# Reading a minibinder's interface with cytidylate kinase

The starting design is a 75-residue, three-helix minibinder against cytidylate kinase from Bacillota. Its first helix lies along the target and supplies most of the interface, the second covers a neighbouring patch, and the third touches the edge. All structures and binding effects here come from computation, not from experiment.

Target sequence: MEKYVITISRQFASMGRCIAQSLSEELGIPFYDRDIVEQTAKRMELPISTISQEEENVRSVYFKRQYPLGMGIQSMQDEIYMVQQNIIRDLAEREPCIFVGRCSDSILADHPRRLSVFIYAPYRVRYENCIKRLGMMPSVAEKMIKNVDKSRIQYHRRYCKGYQDELTGKDLAIDSGRFGIEGAAQIIKSVMWAKGIIG

Starting binder: GEKERKENKLLFYELVDDLYEDLLTMGGSQDTLDFAMEVINNLMEVTKDSKDKDEKEFYKALKDLKKLLKKMHSQ

Predicted complex (target, then binder):
């Protein structure tokens, strides 16, 4: 079976994971997002959002070592990136799949059957998703959008050579506010056909 | 309906993952910790008395993340 990969990068609250799920269901292939974070945490014995009692002691010691005077922050970030890089490459070699975020587009830049997608939406649409879907207070939503967008730019500047903006290295960019989740998934499929990745 | 509930669940997990990664990769500046705590407290308040299974799960995930945040703050 010819292995192919779709990478989906997105602005915060542009519904990129929902588009990945829709596409995954239509193509019959897995998508990876939370699984990569969990596998990274397990390999580094770092905490995750759902924490077992047995992992608490390891997590506490690890954080103390990594942040004694702020010196561990950069080292921890580099270690997580290296682990995620290996996981993403391993999964891409096993089966056709979709990756959401985690610099997967840059990590897989040389993959011969890759489609790199960026999902965005107008600020107002993203803000309404935070308020109406998550129940965030207005000031919290504004801060979250700002901080996540900035953090992702900083992350890409550190790890993606030649990075200029969110469109660097992308084959396709889609406004999820205009096309919706299913519409965006259909556009991605059409481009996969046009690029000869499927069909 | 069920479709919108699935969408909101995915959006919520993306938020929790983003907060968790920020704490692991961007570090423990006081501003980062204060911001993360503000988000967590807001969402915990919204979900704390919900009878919806997914919102109960969200509350538990936020509570666990809050515990992690407090440990980082107490170093």
């Amino acid at each position: 079976m010819e292995k192919y990969v779709i990478t989906i990068s997105r602005q915060f609250a542009s519904m990129g994971r929902c588009i990945a799920q829709s596409l995954s269901e239509e193509l019959g292939i897995p998508f990876y997002d939370r699984d990569i974070v969990e596998q990274t945490a397990k390999r580094m014995e770092l905490p995750i959002s759902t924490i077992s009692q047995e992992e608490e002691n390891v997590r506490s010691v690890y954080f103390k070592r990594q942040y004694p005077l702020g010196m561990g922050i950069q080292s921890m970030q580099d270690e997580i990136y290296m682990v995620q890089q290996n996981i993403i490459r391993d999964l891409a070699e096993r089966e056709p799949c979709i990756f959401v975020g985690r610099c997967s587009d840059s990590i897989l830049a040389d993959h011969p059957r890759r489609l790199s997608v960026f999902i965005y939406a107008p600020y107002r649409v993203r803000y309404e998703n935070c308020i109406k879907r998550l129940g965030m207070m207005p000031s919290v939503a504004e801060k979250m959008i700002k901080n996540v967008d900035k953090s992702r730019i900083q992350y890409h500047r550190r790890y993606c050579k030649g990075y200029q903006d969110e469109l660097t290295g992308k084959d396709l960019a889609i406004d999820s506010g205009r096309f919706g989740i299913e519409g965006a998934a259909q556009i991605i499929k059409s481009v996969m056909w046009a690029k000869g990745i499927i069909g | 309906g069920e479709k919108e509930r699935k969408e909101n669940k995915l959006l919520f997990y993306e938020l929790v993952d983003d907060l968790y990664e920020d704490l692991l990769t961007m570090g423990g500046s006081q501003d980062t910790l204060d911001f993360a705590m503000e988000v967590i407290n807001n969402l915990m308040e919204v979900t704390k008395d919900s009878k919806d299974k997914d919102e109960k799960e969200f509350y538990k995930a936020l509570k666990d993340l809050k515990k992690l945040l407090k440990k980082m703050h107490s170093q």

Each round mutates the running best, initially this design, and is judged against it.

## The first and second helices

Q: Should L11E be avoided?

A: Yes, predicted binding drops sharply. The binder's Leu11, on the first helix, nestles against the target's Ala13, Met15, Arg133 and Leu134. With glutamate there, no reliable complex emerges, probably because burying a charge in this largely nonpolar spot is costly.

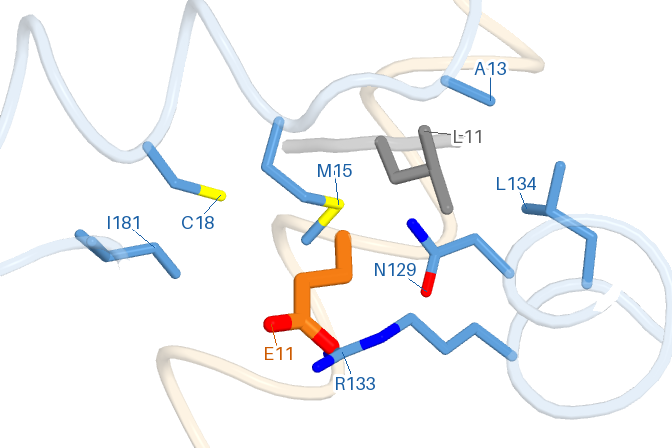
L11E is overlaid on the earlier pose near the target's Met15, Arg133 and Leu134, with the old side chain gray, the new one orange and target residues blue. Dashes in these pictures mark polar contacts in a single prediction; only those that persist from model to model count as bonds in the text.

Q: Would D17V/Q75F tighten or loosen the grip on the target?

A: Loosen it greatly, the prediction says. The binder's Asp17 forms a salt bridge with the target's Arg17, and its terminal Gln75 rests on the target's Lys64. Valine cannot keep that bridge, and the variant's placement becomes uncertain, though either mutation could be responsible.

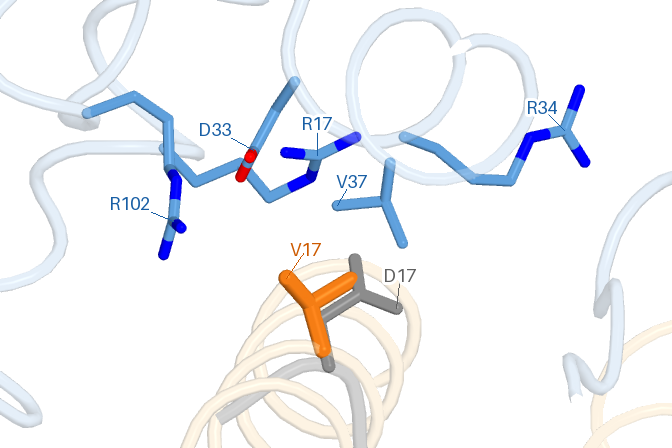
D17V is shown with the target's Arg17, Arg34 and Arg102.

Q: What is your best estimate: does E7S/N42E strengthen, weaken or preserve binding?

A: It weakens it, by this estimate. The binder's Glu7 pairs with the target's Arg133, while its Asn42, on the second helix, hydrogen-bonds to the backbone of the target's Met137. Serine lacks the charge and glutamate lacks the amide's hydrogen-bond donor, but no dependable pose shows which matters.

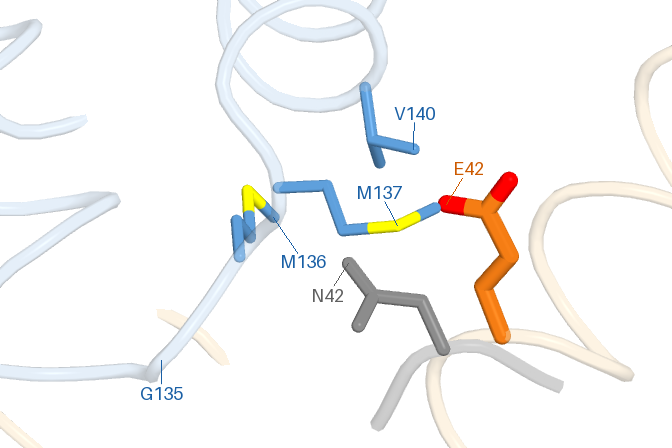
N42E is laid onto the earlier pose beside the target's Gly135, Met136 and Met137.

## The edge near the target's Pro47

Q: Is Y20F/L68Q a gain-of-affinity pair?

A: No, it reduces predicted affinity. The binder's Tyr20 hydrogen-bonds to the target's backbone at Pro47 and Ile48, and its Leu68, on the third helix, leans on that proline. Neither replacement keeps a lasting contact, and the binder shifts.

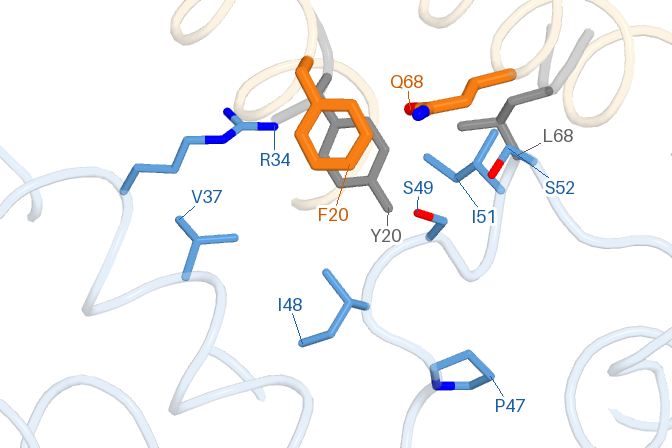
Y20F/L68Q appears with the target's Pro47, Ile48 and Ser49.

Q: Should Y20W be avoided?

A: Not necessarily; it is predicted to be neutral. Tryptophan also gives up the tyrosine's hydrogen bonds and packing, so losing them probably does not explain the previous round by itself. The running best stays unchanged.

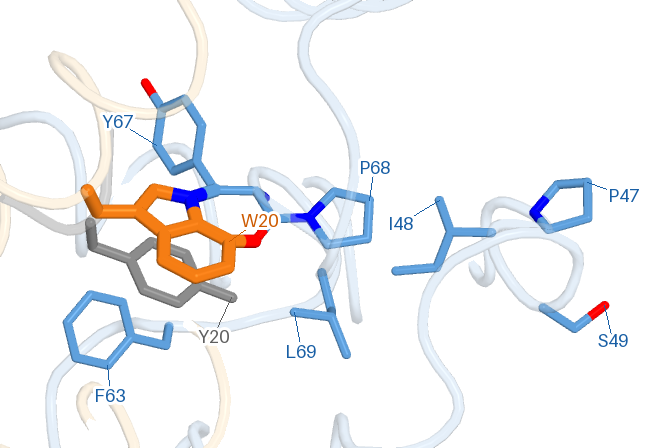
Y20W is drawn with the target's Pro47, Ile48 and Phe63.

Q: Would L68V tighten or loosen the grip?

A: Neither, by the computed result. The pose shifts, and the smaller valine meets the target's Tyr62 instead of Pro47. This edge seems able to exchange one nonpolar contact for another.

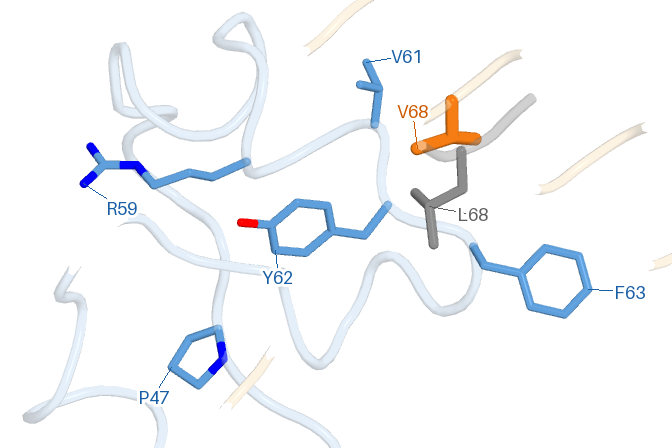
L68V is shown with the target's Pro47, Tyr62 and Phe63.

## Polar contacts along the helices

Q: Would you expect D17S/K71S to strengthen, weaken or preserve binding?

A: Weaken it severely, by this estimate, leaving no trustworthy pose. The binder's Lys71 has no stable target partner to lose, whereas its Asp17 again surrenders the bridge to the target's Arg17. Both Asp17 variants point to that charge pair, although neither isolates it.

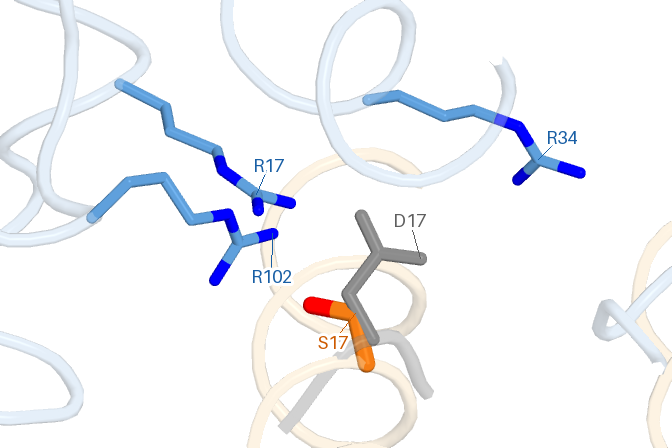
D17S is overlaid on the earlier pose near the target's Arg17, Arg34 and Arg102.

Q: Does N8D/N42L bring a gain of affinity?

A: No, computed affinity falls steeply, and the binder cannot be placed with confidence. Its Asn8 ordinarily hydrogen-bonds to the target's Arg133, and its Asn42 to the target's Met137 backbone. A leucine side chain cannot make the latter bond, which is one plausible cause.

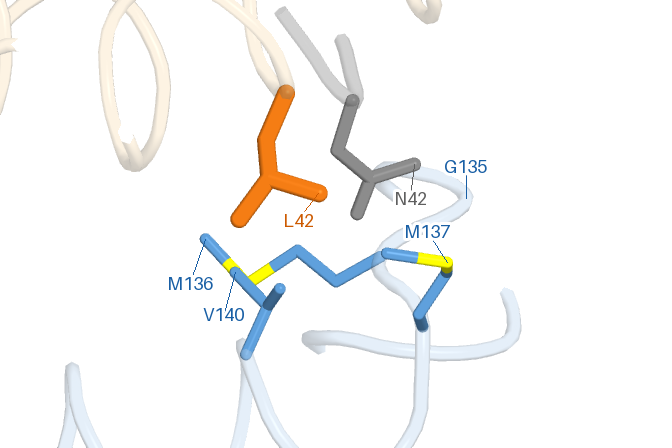
N42L is laid onto the earlier pose beside the target's Met136, Met137 and Val140.

Q: Should D22H be avoided?

A: No, it greatly boosts predicted binding and becomes the running best. The binder's Asp22, late in the first helix, hydrogen-bonds to the target's Ser151. Histidine keeps that bond and also reaches the target's Asn147, packing against it and bonding to its backbone as the pose shifts. A ring offering both polar atoms and a packing surface apparently suits this target helix.

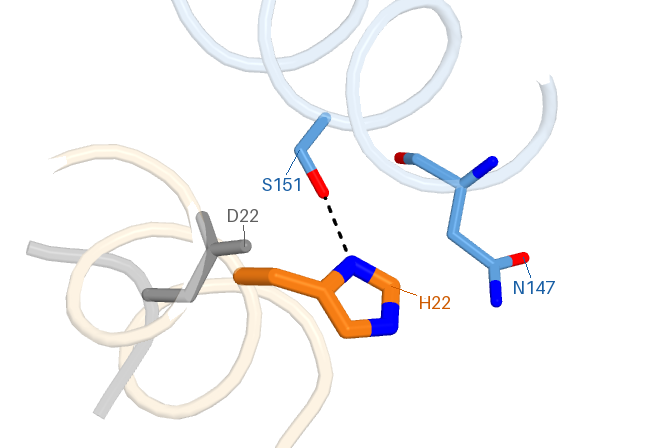
D22H appears with the target's Asn147 and Ser151.

## The middle of the first helix

Q: Would L15V/Y20W tighten or loosen the grip?

A: Tighten it, as modelled, and both mutations are carried forward. The binder's Leu15 touches the target's Met136 and Met144; in a shifted pose, valine adds the target's Phe12 and Leu134. The binder's Tyr20, by now against the target's Arg65 and Leu69, becomes a tryptophan that only grazes the target's Ile48. Since Y20W was neutral earlier, valine's fit in the hydrophobic patch is the likelier cause, though it is untested alone.

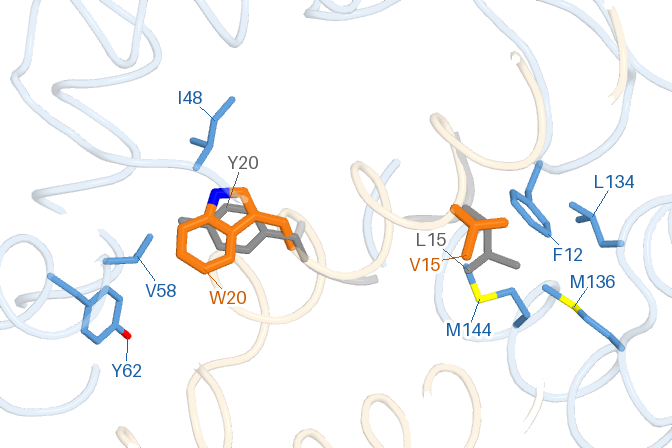
L15V/Y20W is shown with the target's Phe12, Ile48, Leu134, Met136 and Met144.

Q: By your best estimate, does Y13L/E14W strengthen, weaken or preserve binding?

A: It weakens predicted binding. The binder's Glu14 forms salt bridges with the target's Arg10 and Arg152, whereas tryptophan simply lies against the target's Arg17 and Cys18. Binder position 13 swaps the target's Ile51 for Tyr62, and the pose moves. Lost charge pairing, added bulk or the leucine could each contribute.

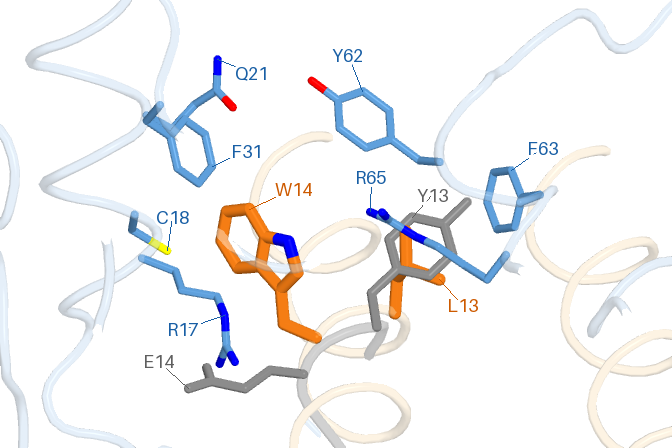
Y13L/E14W is drawn with the target's Arg17, Cys18 and Tyr62.

Q: Is L11A a gain-of-affinity substitution?

A: No, it reduces modelled affinity. The binder's Leu11 now reaches the target's Met15, Cys18, Arg133 and Leu134, and alanine retains only the last. Together with L11E, this suggests that the site needs both nonpolar character and enough bulk to fill it.

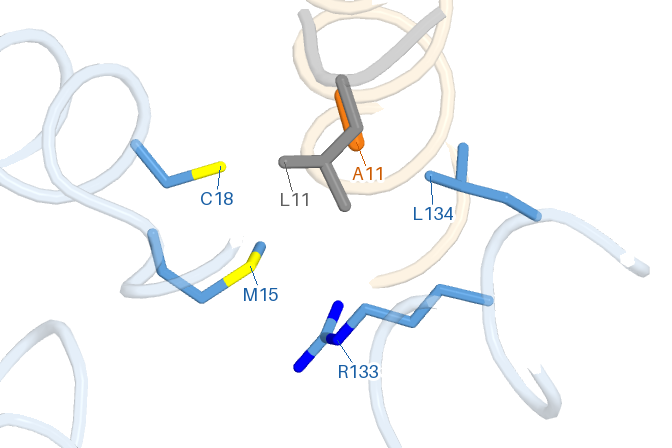
L11A appears among the target's Met15, Cys18, Arg133 and Leu134.

## The flanks of the interface

Q: Should E57Q/A61G be avoided?

A: Not necessarily; the computed effect is neutral. On the binder's third helix, Glu57 has no regular partner, while glutamine touches the target's Arg59. Binder position 61 scarcely meets the target as either alanine or glycine. The pose shifts, trading some contacts for others, and the pair is not kept.

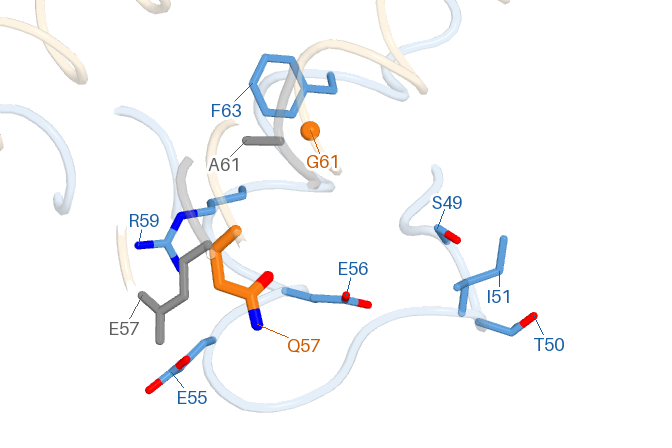
E57Q/A61G is shown with the target's Ser49, Thr50, Arg59 and Phe63.

Q: Would Y13N/L23Y tighten or loosen the grip?

A: Tighten it, by prediction, making this the running best. The binder's Tyr13 rests on the target's Ile51, whereas asparagine just brushes the target's Arg17 and Arg34. Binder position 23, previously without a steady partner, now skims the target's Ile73. Such faint contacts do not explain the gain, although nearby the binder's Leu24 newly meets the target's Gln77.

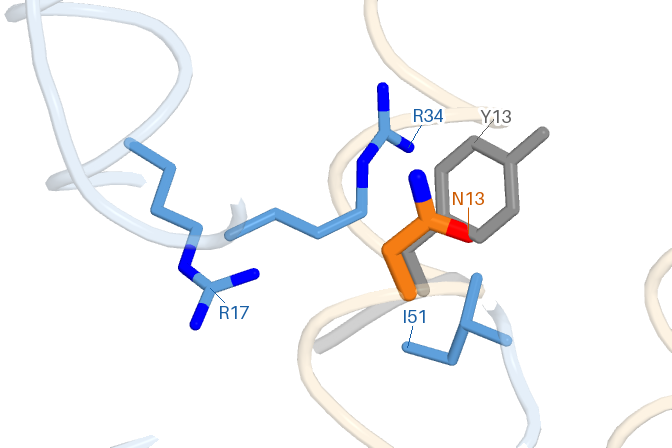
Y13N is drawn with the target's Arg17, Arg34 and Ile51.

Q: Could you estimate whether E7Q/V46R strengthens, weakens or preserves binding?

A: It preserves it, by this estimate, and the running best stands. The binder's Gln7 keeps glutamate's packing against the target's Cys18 and Ile181, and replaces the salt bridge to the target's Arg133 with a hydrogen bond. The binder's Arg46 bonds to the backbone of the target's Gly135, which valine hardly reaches. The effects may be small or may cancel.

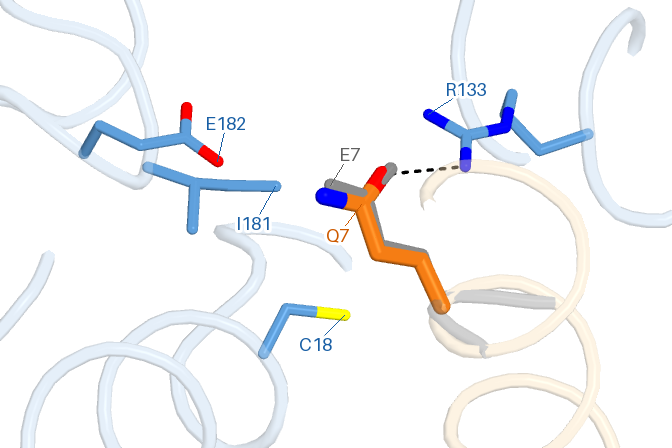
E7Q appears with the target's Cys18, Arg133 and Ile181.

Q: Is F35V/H73Y a gain-of-affinity pair?

A: No, predicted affinity is much lower. The binder's Phe35, on the second helix, spans the target's Lys143, Met144 and Asn147, while valine reaches only the lysine. The binder's His73 makes a glancing contact with the target's Leu69 that tyrosine does not hold. Losing the broad aromatic surface of phenylalanine is the more plausible cause.

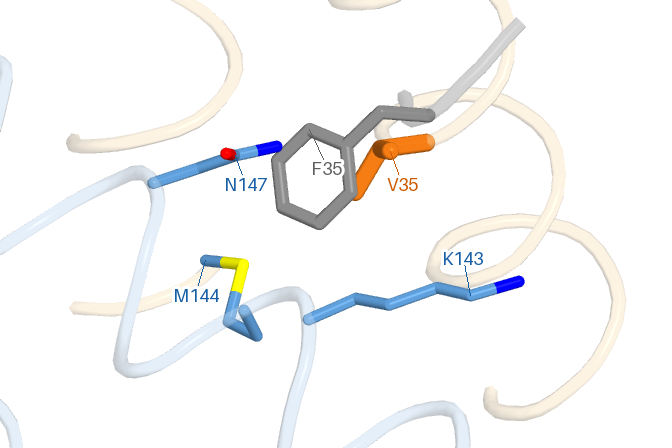
F35V is shown with the target's Lys143, Met144 and Asn147.

## Around the target's arginines

Q: Should E4K/E14M be avoided?

A: Not necessarily; it is modelled as neutral and is not kept. The binder's Glu4 loses its bridge to the target's Arg133, as lysine puts a like charge there. The binder's Met14 gives up glutamate's bridges to the target's Arg10 and Arg152, but lies against the target's Phe12 and Arg17 in a shifted pose. Flexible nonpolar packing may compensate, so lost charge alone seems insufficient to explain Y13L/E14W.

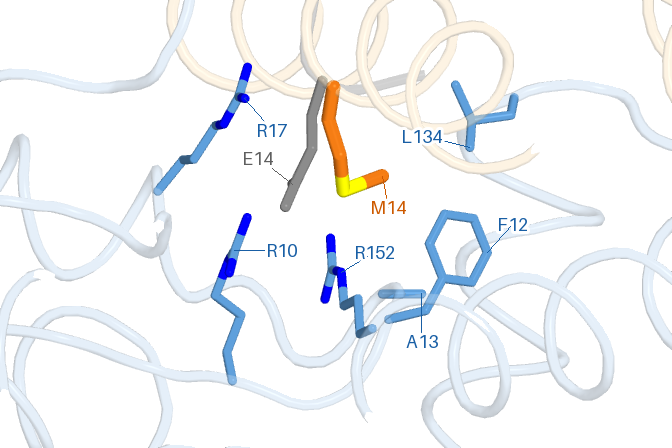
E14M is drawn with the target's Arg10, Phe12, Arg17 and Arg152.

Q: Would N8D alone tighten or loosen the grip?

A: Neither, the prediction suggests, so the binder keeps Asn8. Its hydrogen bond to the target's Arg133 becomes a salt bridge with aspartate, to no evident benefit. This casts suspicion on N42L in the earlier N8D/N42L round, although the surrounding design has since changed.

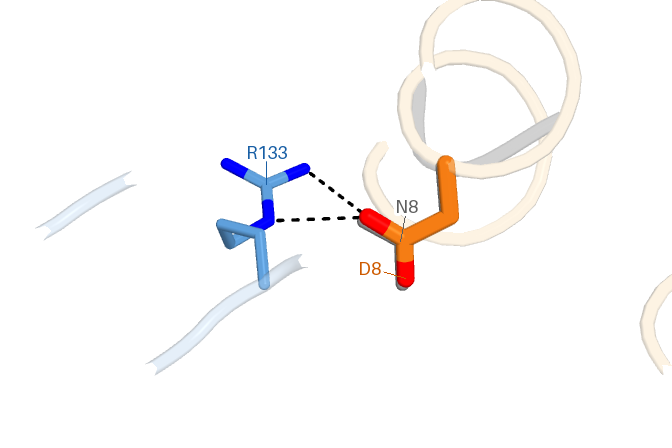
N8D appears beside the target's Arg133.

## The whole interface

The best design overall carries Y13N/L15V/Y20W/D22H/L23Y. It is predicted to bind far better than the start, with a confidently modelled interface.

Final binder: GEKERKENKLLFNEVVDDLWEHYLTMGGSQDTLDFAMEVINNLMEVTKDSKDKDEKEFYKALKDLKKLLKKMHSQ

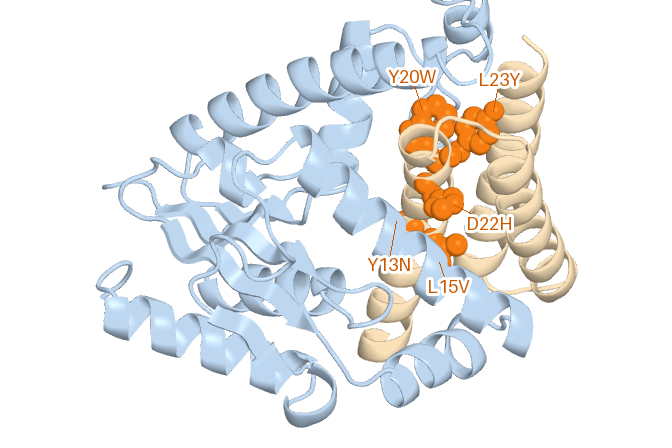
The final complex shows the target in pale blue and the binder in pale orange, with side chains that differ from the start as orange spheres.

The predictions favor a first helix that combines hydrophobic packing with well-placed polar groups. Single mutations give the clearest advice: a sizeable nonpolar side chain such as leucine at binder position 11, against the target's Met15 and Arg133, and histidine over aspartate at binder position 22, against the target's Asn147 and Ser151.

Paired mutations suggest, less firmly, that the binder needs an acidic Asp17 facing the target's Arg17, a compact hydrophobic Val15 and an aromatic Phe35 around the target's Met144, and the amide of its Asn42 for the target's backbone at Met137. Binder positions 8, 20 and 68 each tolerate a related residue.

The predictions argue against glutamate or alanine at binder position 11 and, more tentatively, against tryptophan at 14, removing the acid at 17, shrinking the ring at 35 or replacing the amide at 42.